# Nanobody variants against a Pseudomonas VbhA domain protein

The target is an antitoxin VbhA domain-containing protein from Pseudomonas.

Target sequence: MFDHRKQEKLAAWRKLATQAQMRLDPEEQYDELLTAADEMEEQGLITSAEWRQLVRDAGNVFTGDTRRTNG

Starting nanobody, numbered sequentially rather than by an antibody scheme: QVQLVESGGGMVQPGGSLRLSCAASGFEFDAHRMSWVRRAPGKGPEWVSTIGPLGDVTSYAESVEGRFTISRDNAKNTLYLQMNSLKPEDTALYYCAKIPRGRGPHSYDYWGQGTQVTVSS

Structure prediction before any mutation:
Amino acid sequence: MFDHRKQEKLAAWRKLATQAQMRLDPEEQYDELLTAADEMEEQGLITSAEWRQLVRDAGNVFTGDTRRTNG
Amino acid sequence: QVQLVESGGGMVQPGGSLRLSCAASGFEFDAHRMSWVRRAPGKGPEWVSTIGPLGDVTSYAESVEGRFTISRDNAKNTLYLQMNSLKPEDTALYYCAKIPRGRGPHSYDYWGQGTQVTVSS
């Protein structure tokens, strides 16, 4: 059985990744996603391997027509 | 104990190139975003560039975009800044800066002594 707390946090993380992309600066969204992933790992809810996958997925806020840079 | 040691600075003519390195130790390097920050004579710190923990996401100050490239080698715990098309305005002390986990960008808890870059004719 999956940890319900973990599953809730991951679902919230995925929701943040998709909803914020519509209205926020991608760099601000990336920062929020990394912060949430860091907190989940620090709390022991996800493994380092899962954390790496979330960080990689967070980079998708910049995918599309062009790579966006802060500037 | 966290240590960040910058190197690779020097004197170069306008239009020249330099590659800065930052050797990191005492923390889990591949879990942290890292930045380059510079301080020109008589000025406060200026953010230059930030790189994500995996190296796949980068950002740059508008003044350096297209000329500077940040990168990292997580196997060697090393951060890099390739600086091309250098201008006199790039003259500064360059610092490698650690971003603590769970904090926003530009929140630095450690940086090194810096490496001097001087661009002059």

All structures and binding effects here are computed and would need confirming by experiment.

## 1. Asp30Gln and Pro53Asn

The starting nanobody is the current lead. Its Asp30, in CDR1, grazes target Trp51 and Arg52, while Pro53, in CDR2, rests against target Leu34, Trp51 and Val55. What this variant does to predicted binding is reduce it sharply. No reliable bound structure emerges. Polar asparagine may suit that hydrophobic patch poorly, though the changes cannot be separated.

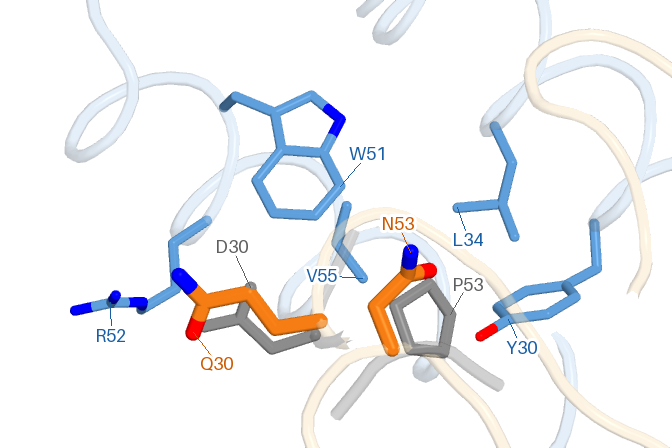
Pro53Asn and Asp30Gln near target Leu34, Trp51 and Arg52, with old side chains gray, new ones orange and target residues blue. In every panel, a dashed line is a polar contact in that particular model; a bond that most other predictions lack is treated as absent in the text.

## 2. Val57Leu, Arg101Ser and Gly102Leu

Binder Val57, in CDR2, lies against target Tyr30 and Phe62. In CDR3, Arg101 forms salt bridges with target Asp38 and Glu41, and the Gly102 backbone hydrogen-bonds to Asp38. The combination appears highly detrimental to predicted binding. The nanobody cannot be placed confidently, plausibly because serine cannot pair with both acids.

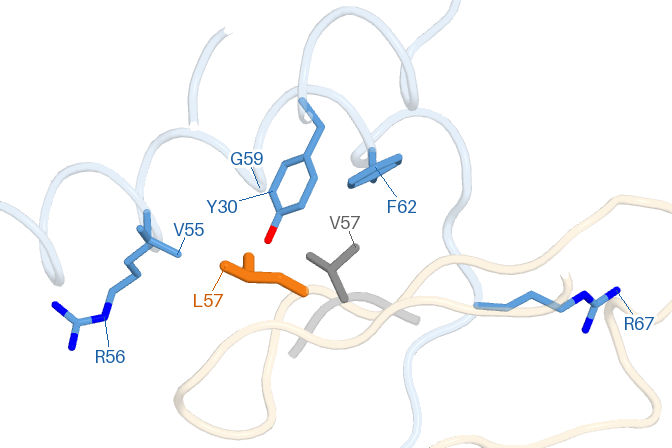
Val57Leu near target Tyr30, Gly59 and Phe62.

## 3. Gly52Arg, Val57Gly and Gly102Arg

In CDR2, Gly52 brushes target Tyr30 and Val57 contacts Tyr30 and Phe62, while binder Gly102 bonds to target Asp38. Introducing these changes greatly lowers predicted affinity. No clear binding mode results. Arginines may crowd the spaces that glycines occupy, and position 57 loses its hydrophobic side chain.

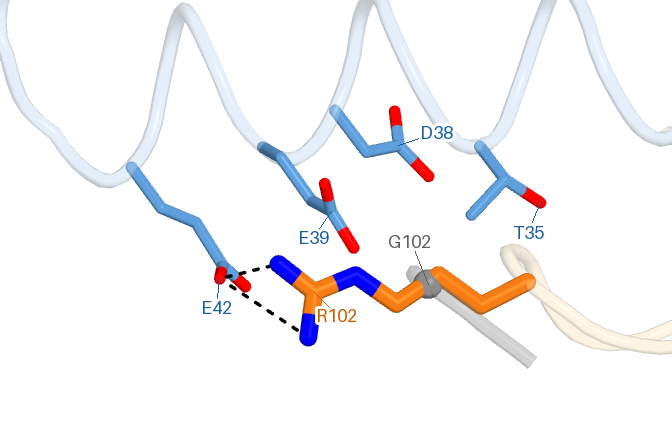
Gly102Arg near target Thr35, Asp38 and Glu39.

## 4. Thr58Ser, Arg101Gln and Arg103His

Binder Thr58 skims the target loop at Arg67 to Thr69, Arg101 pairs with target Asp38 and Glu41, and Arg103 grazes target Thr35. The computed verdict is much weaker binding, with no dependable complex. Losing the charge at 101 seems the likeliest cause, since the other two residues touch so little.

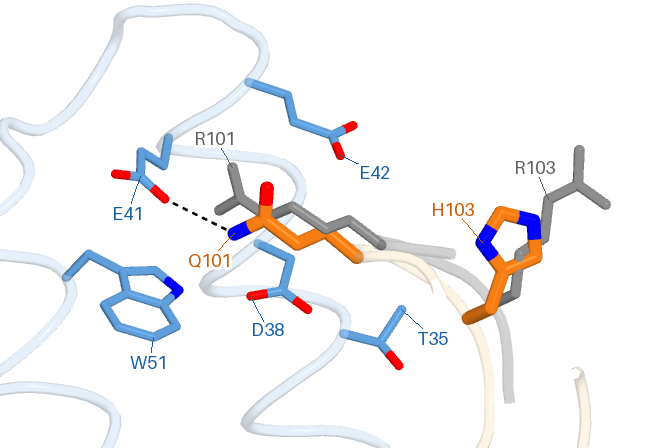
Arg101Gln and Arg103His near target Thr35, Asp38 and Glu41.

## 5. Ala31Glu and Pro105Gly

Ala31, in CDR1, lightly touches target Trp51, and Pro105, in CDR3, just reaches target Asp31. Relative to the current lead, this variant reduces predicted binding. Binder Glu31 leans on Trp51 but sits near target Glu41, suggesting charge repulsion. Gly105 keeps the proline's faint contact.

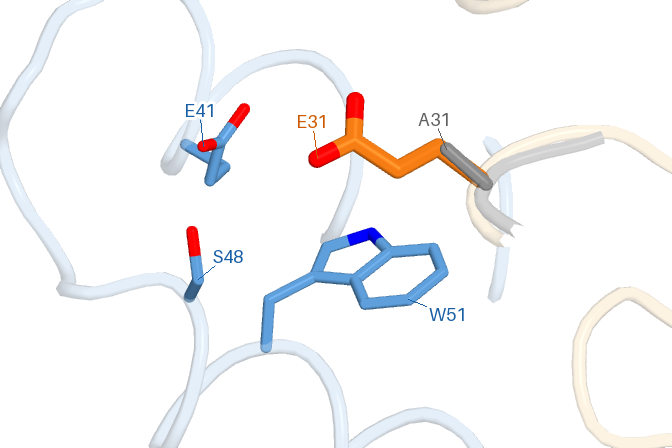
Ala31Glu near target Glu41, Ser48 and Trp51.

## 6. Asp56Tyr, Arg103His and Pro105Lys

These binder residues make only glancing contacts: Asp56 with target Arg56 and Arg67, Arg103 with Thr35, and Pro105 with Asp31. The changes appear detrimental to modelled binding. Yet binder Tyr56 packs against target Arg56 and bonds to its backbone, Lys105 pairs with target Glu27, and Arg101 gains a salt bridge to target Glu42. These contacts do not explain the loss.

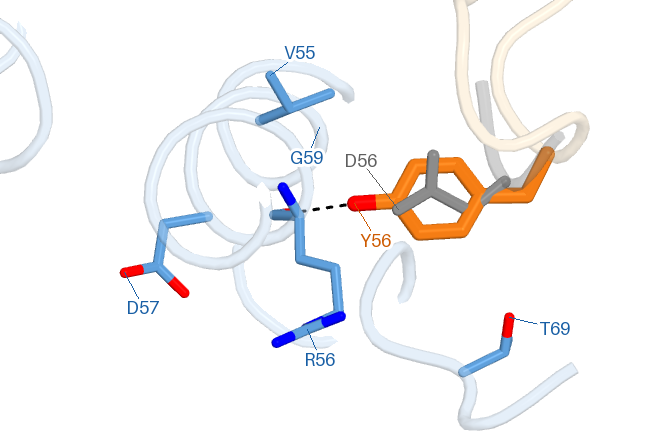
Asp56Tyr near target Arg56, Gly59 and Thr69.

## 7. Asp56Asn, Val57Ile and Pro105Gly

Binder Asp56 grazes target Arg56 and Arg67, Val57 meets target Tyr30 and Phe62, and Pro105 brushes target Asp31. Introducing these changes raises predicted affinity, and the variant becomes the current lead.

Ile57 keeps both aromatic partners and also reaches target Gly59, while the backbones of binder Gly55 and Asn56 hydrogen-bond to target Asn70. Isoleucine's extra carbon may fill the hollow beside that glycine, although no single change can take the credit.

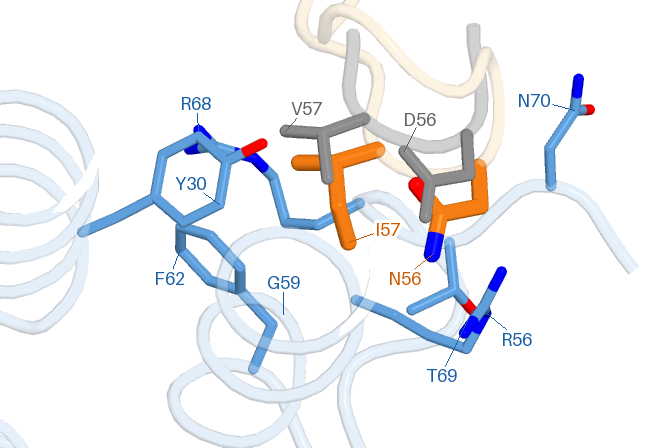
Val57Ile and Asp56Asn near target Tyr30, Gly59, Phe62 and Asn70.

## 8. Ile57Val and Arg101His

Binder Ile57 covers target Tyr30, Gly59 and Phe62, and Arg101 bridges target Asp38 and Glu41. The verdict is greatly reduced predicted binding, without a trustworthy pose. The starting design docks with valine at 57, so suspicion falls on histidine, which is shorter than arginine and mostly uncharged.

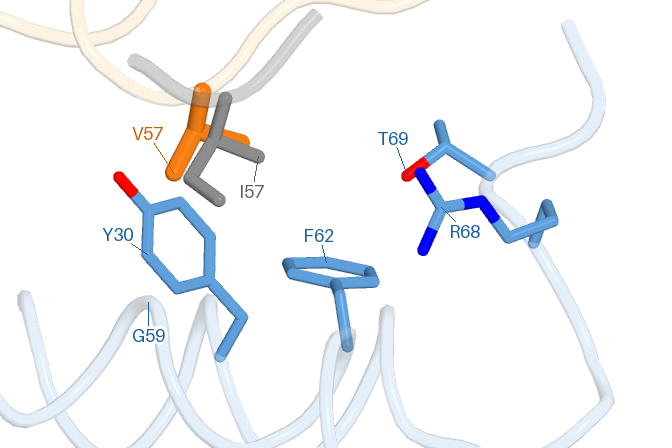
Ile57Val near target Tyr30, Gly59 and Phe62.

## 9. Asn56Pro, Arg101Leu and Gly102Ile

Binder Asn56 shares a backbone hydrogen bond with target Asn70, while Arg101 and Gly102 hold the acidic patch around target Asp38. This variant cuts predicted binding steeply, and its placement is uncertain. Hydrophobic side chains probably suit the acids poorly, and proline may distort CDR2.

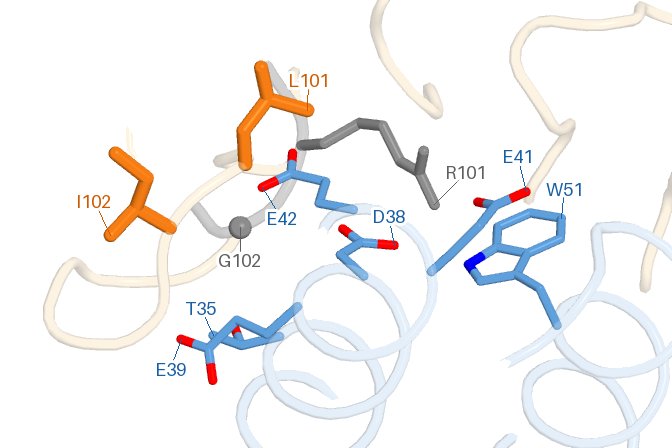
Arg101Leu and Gly102Ile near target Asp38, Glu41 and Glu42.

## 10. Leu54Val, Gly102Ala and Gly104Asp

Binder Leu54 lies along target Arg52, Val55 and Arg56, Gly102 bonds to target Asp38, and Gly104 skims target Asp31. The set appears very detrimental to predicted binding, and no convincing complex forms. Valine's shorter reach, a stiffer CDR3 and a new acid near Asp31 could each contribute.

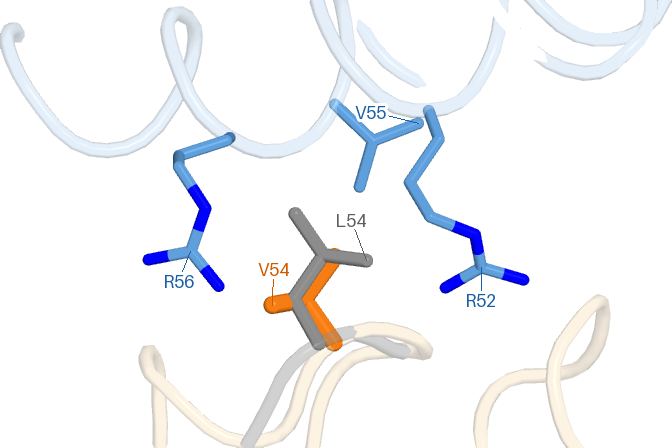
Leu54Val near target Arg52, Val55 and Arg56.

## 11. Ile57Phe, Thr58Asn and Arg103Tyr

In the current lead, Ile57 contacts target Tyr30, Gly59 and Phe62, Thr58 makes a backbone hydrogen bond with target Arg68, and Arg103 grazes target Thr35. Introducing these changes lowers expected affinity. Phe57 trades Gly59 for target Pro26 and Glu27, and the bonds to target Arg68 and Asn70 disappear. The larger ring may displace CDR2 from the target loop.

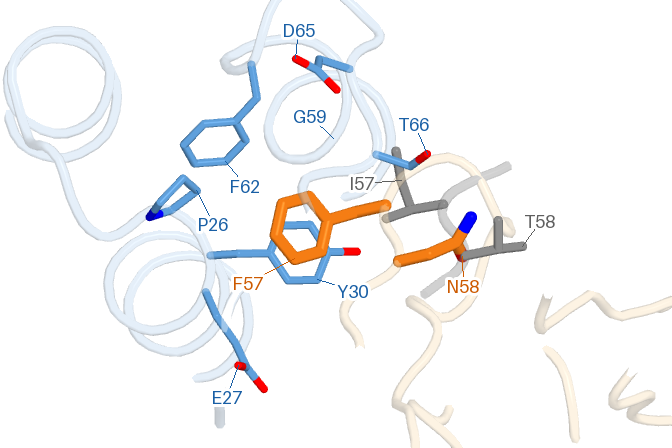
Ile57Phe and Thr58Asn near target Pro26, Glu27, Tyr30 and Phe62.

## 12. Ala31Glu and Ile99Val

Binder Ala31 just reaches target Trp51, and Ile99, in CDR3, has no lasting target contact. The computed verdict is severely reduced binding. Glu31 again meets Trp51 close to target Glu41, so repulsion is again a likely factor. Val99 stays off the interface but might alter how CDR3 is supported.

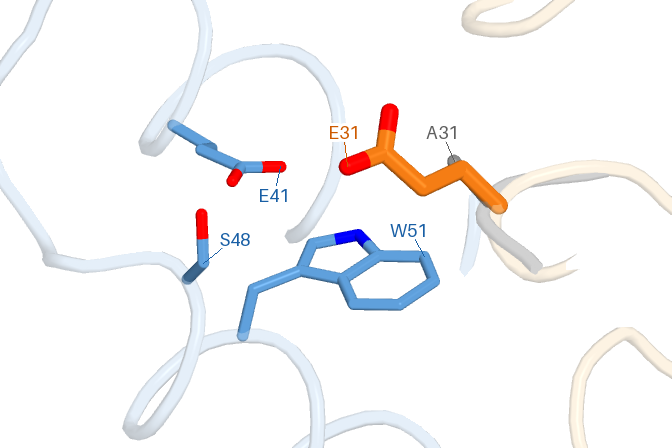
Ala31Glu beside target Glu41, Ser48 and Trp51.

## 13. Ala31Tyr and Asn56Asp

Binder Ala31 brushes target Trp51, and Asn56 bonds through its backbone to target Asn70. What this variant does to predicted binding is improve it, making it the current lead.

Tyr31 packs against target Trp51 and Glu41 and hydrogen-bonds to the latter. The restored Asp56 keeps the backbone bond. Tyrosine is the likelier contributor, since it offers a ring to the tryptophan and an uncharged hydrogen-bond donor to the acid.

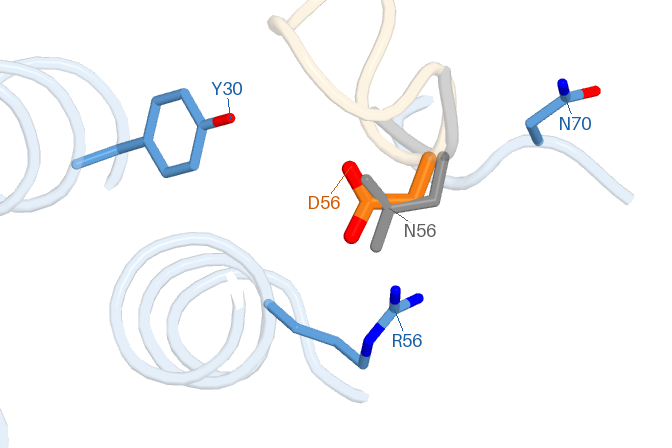
Asn56Asp near target Tyr30, Arg56 and Asn70.

## 14. Arg33Tyr and Gly105Tyr

Arg33, in CDR1, forms a salt bridge with target Asp31 and rests on Leu34, while binder Gly105 grazes Asp31. The pair appears strongly detrimental to modelled binding. Tyr33 hydrogen-bonds to Asp31 and Tyr105 to target Glu27, but the salt bridge is gone. Binder Pro53 also leaves target Val55, and CDR2 releases target Asn70. The new neutral contacts apparently cannot offset those losses.

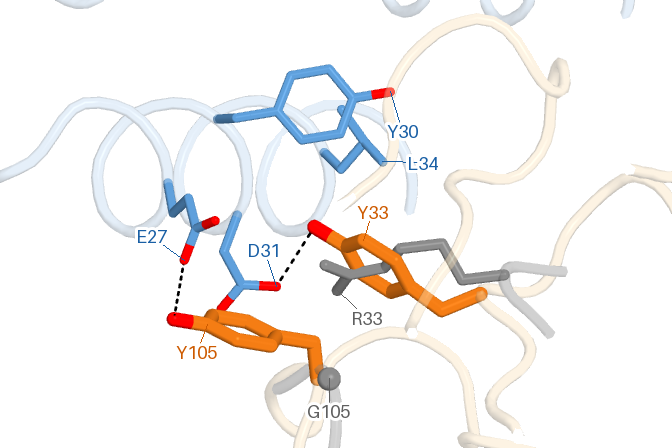
Arg33Tyr and Gly105Tyr near target Glu27, Tyr30, Asp31 and Leu34.

## 15. Arg33Tyr and Gly55His

Binder Arg33 pairs with target Asp31, and the Gly55 backbone bonds to target Asn70. Introducing these changes lowers predicted affinity drastically, leaving the binding mode unresolved. A second loss with Tyr33 suggests that the positive charge matters, though histidine could also strain the CDR2 turn.

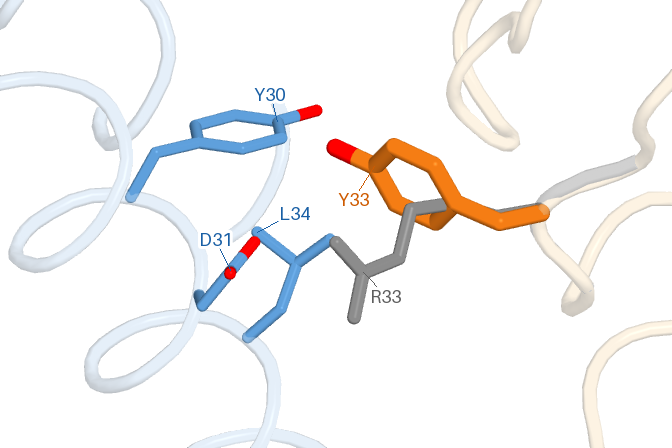
Arg33Tyr near target Tyr30, Asp31 and Leu34, with the variant overlaid on the current lead's pose.

## 16. Tyr31Arg, Leu54Phe and Ile57Val

Binder Tyr31 engages target Glu41 and Trp51, Leu54 lines target Arg52, Val55 and Arg56, and Ile57 covers target Tyr30, Gly59 and Phe62. The verdict is far weaker predicted binding.

Arg31 gains a salt bridge to Glu41 and a hydrogen bond to target Ser48, but approaches the positively charged Arg52. Phe54 adds Trp51, while Val57 loses Gly59. Repulsion and altered packing may outweigh the gains.

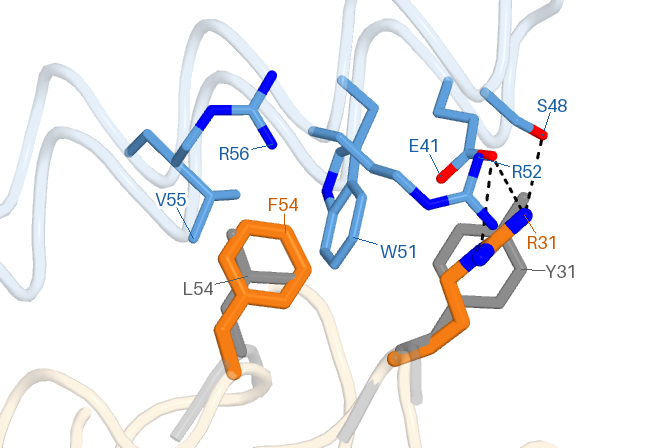
Tyr31Arg and Leu54Phe near target Glu41, Ser48, Trp51 and Arg52.

## 17. Tyr31Glu, Leu54Phe and Arg103Gly

Binder Tyr31 contacts target Glu41 and Trp51, Leu54 lies on the target helix around Val55, and Arg103 skims target Thr35. This variant reduces predicted binding by a wide margin. Glu31 keeps only Trp51, Phe54 again extends to Trp51, and Gly103 has no steady partner. Binder Arg101 also reaches Trp51, while Pro53 loses target Leu34. The missing tyrosine bond and crowding by phenylalanine are both plausible causes.

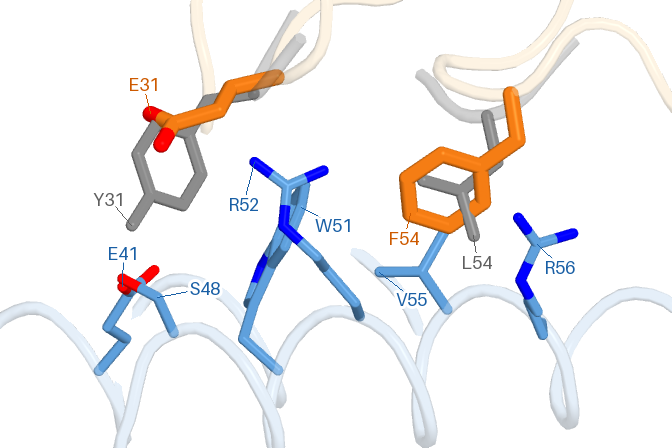
Leu54Phe and Tyr31Glu near target Glu41, Trp51, Arg52 and Val55.

## The resulting design

The best design is variant 13, which differs from the start by Ala31Tyr, Val57Ile and Pro105Gly. It is predicted to bind far better than the starting nanobody, and its interface is modelled with moderate confidence.

Final sequence: QVQLVESGGGMVQPGGSLRLSCAASGFEFDYHRMSWVRRAPGKGPEWVSTIGPLGDITSYAESVEGRFTISRDNAKNTLYLQMNSLKPEDTALYYCAKIPRGRGGHSYDYWGQGTQVTVSS

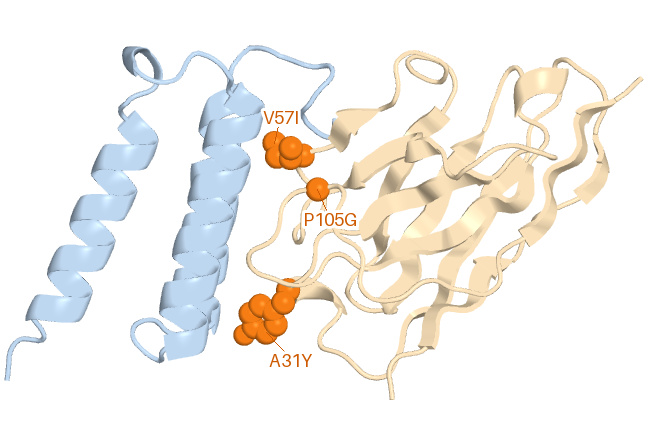
The final complex, with the target pale blue, the binder pale orange and side chains that differ from the start as orange spheres.

## What this target wants from a binder

The predictions favor arginines facing the target's acids: binder Arg33 at target Asp31, and binder Arg101 at target Asp38 and Glu41, with Gly102 adding a backbone bond. Every variant replacing one of these three fares much worse, although always alongside other changes.

They also favor moderately sized hydrophobic residues in CDR2: Pro53 and Leu54 around target Val55, and Ile57 against target Tyr30, Gly59 and Phe62. The backbone at binder positions 55, 56 and 58 holds target Asn70 and Arg68, with either aspartate or asparagine at 56. At binder position 31, tyrosine suits the mixed surface of target Glu41 and Trp51.

The predictions argue against either charge at binder position 31, phenylalanine at 54 or 57, and anything larger than glycine at 102. They favor added contacts that leave the existing salt bridges and backbone bonds intact, though extra contacts alone do not ensure a gain.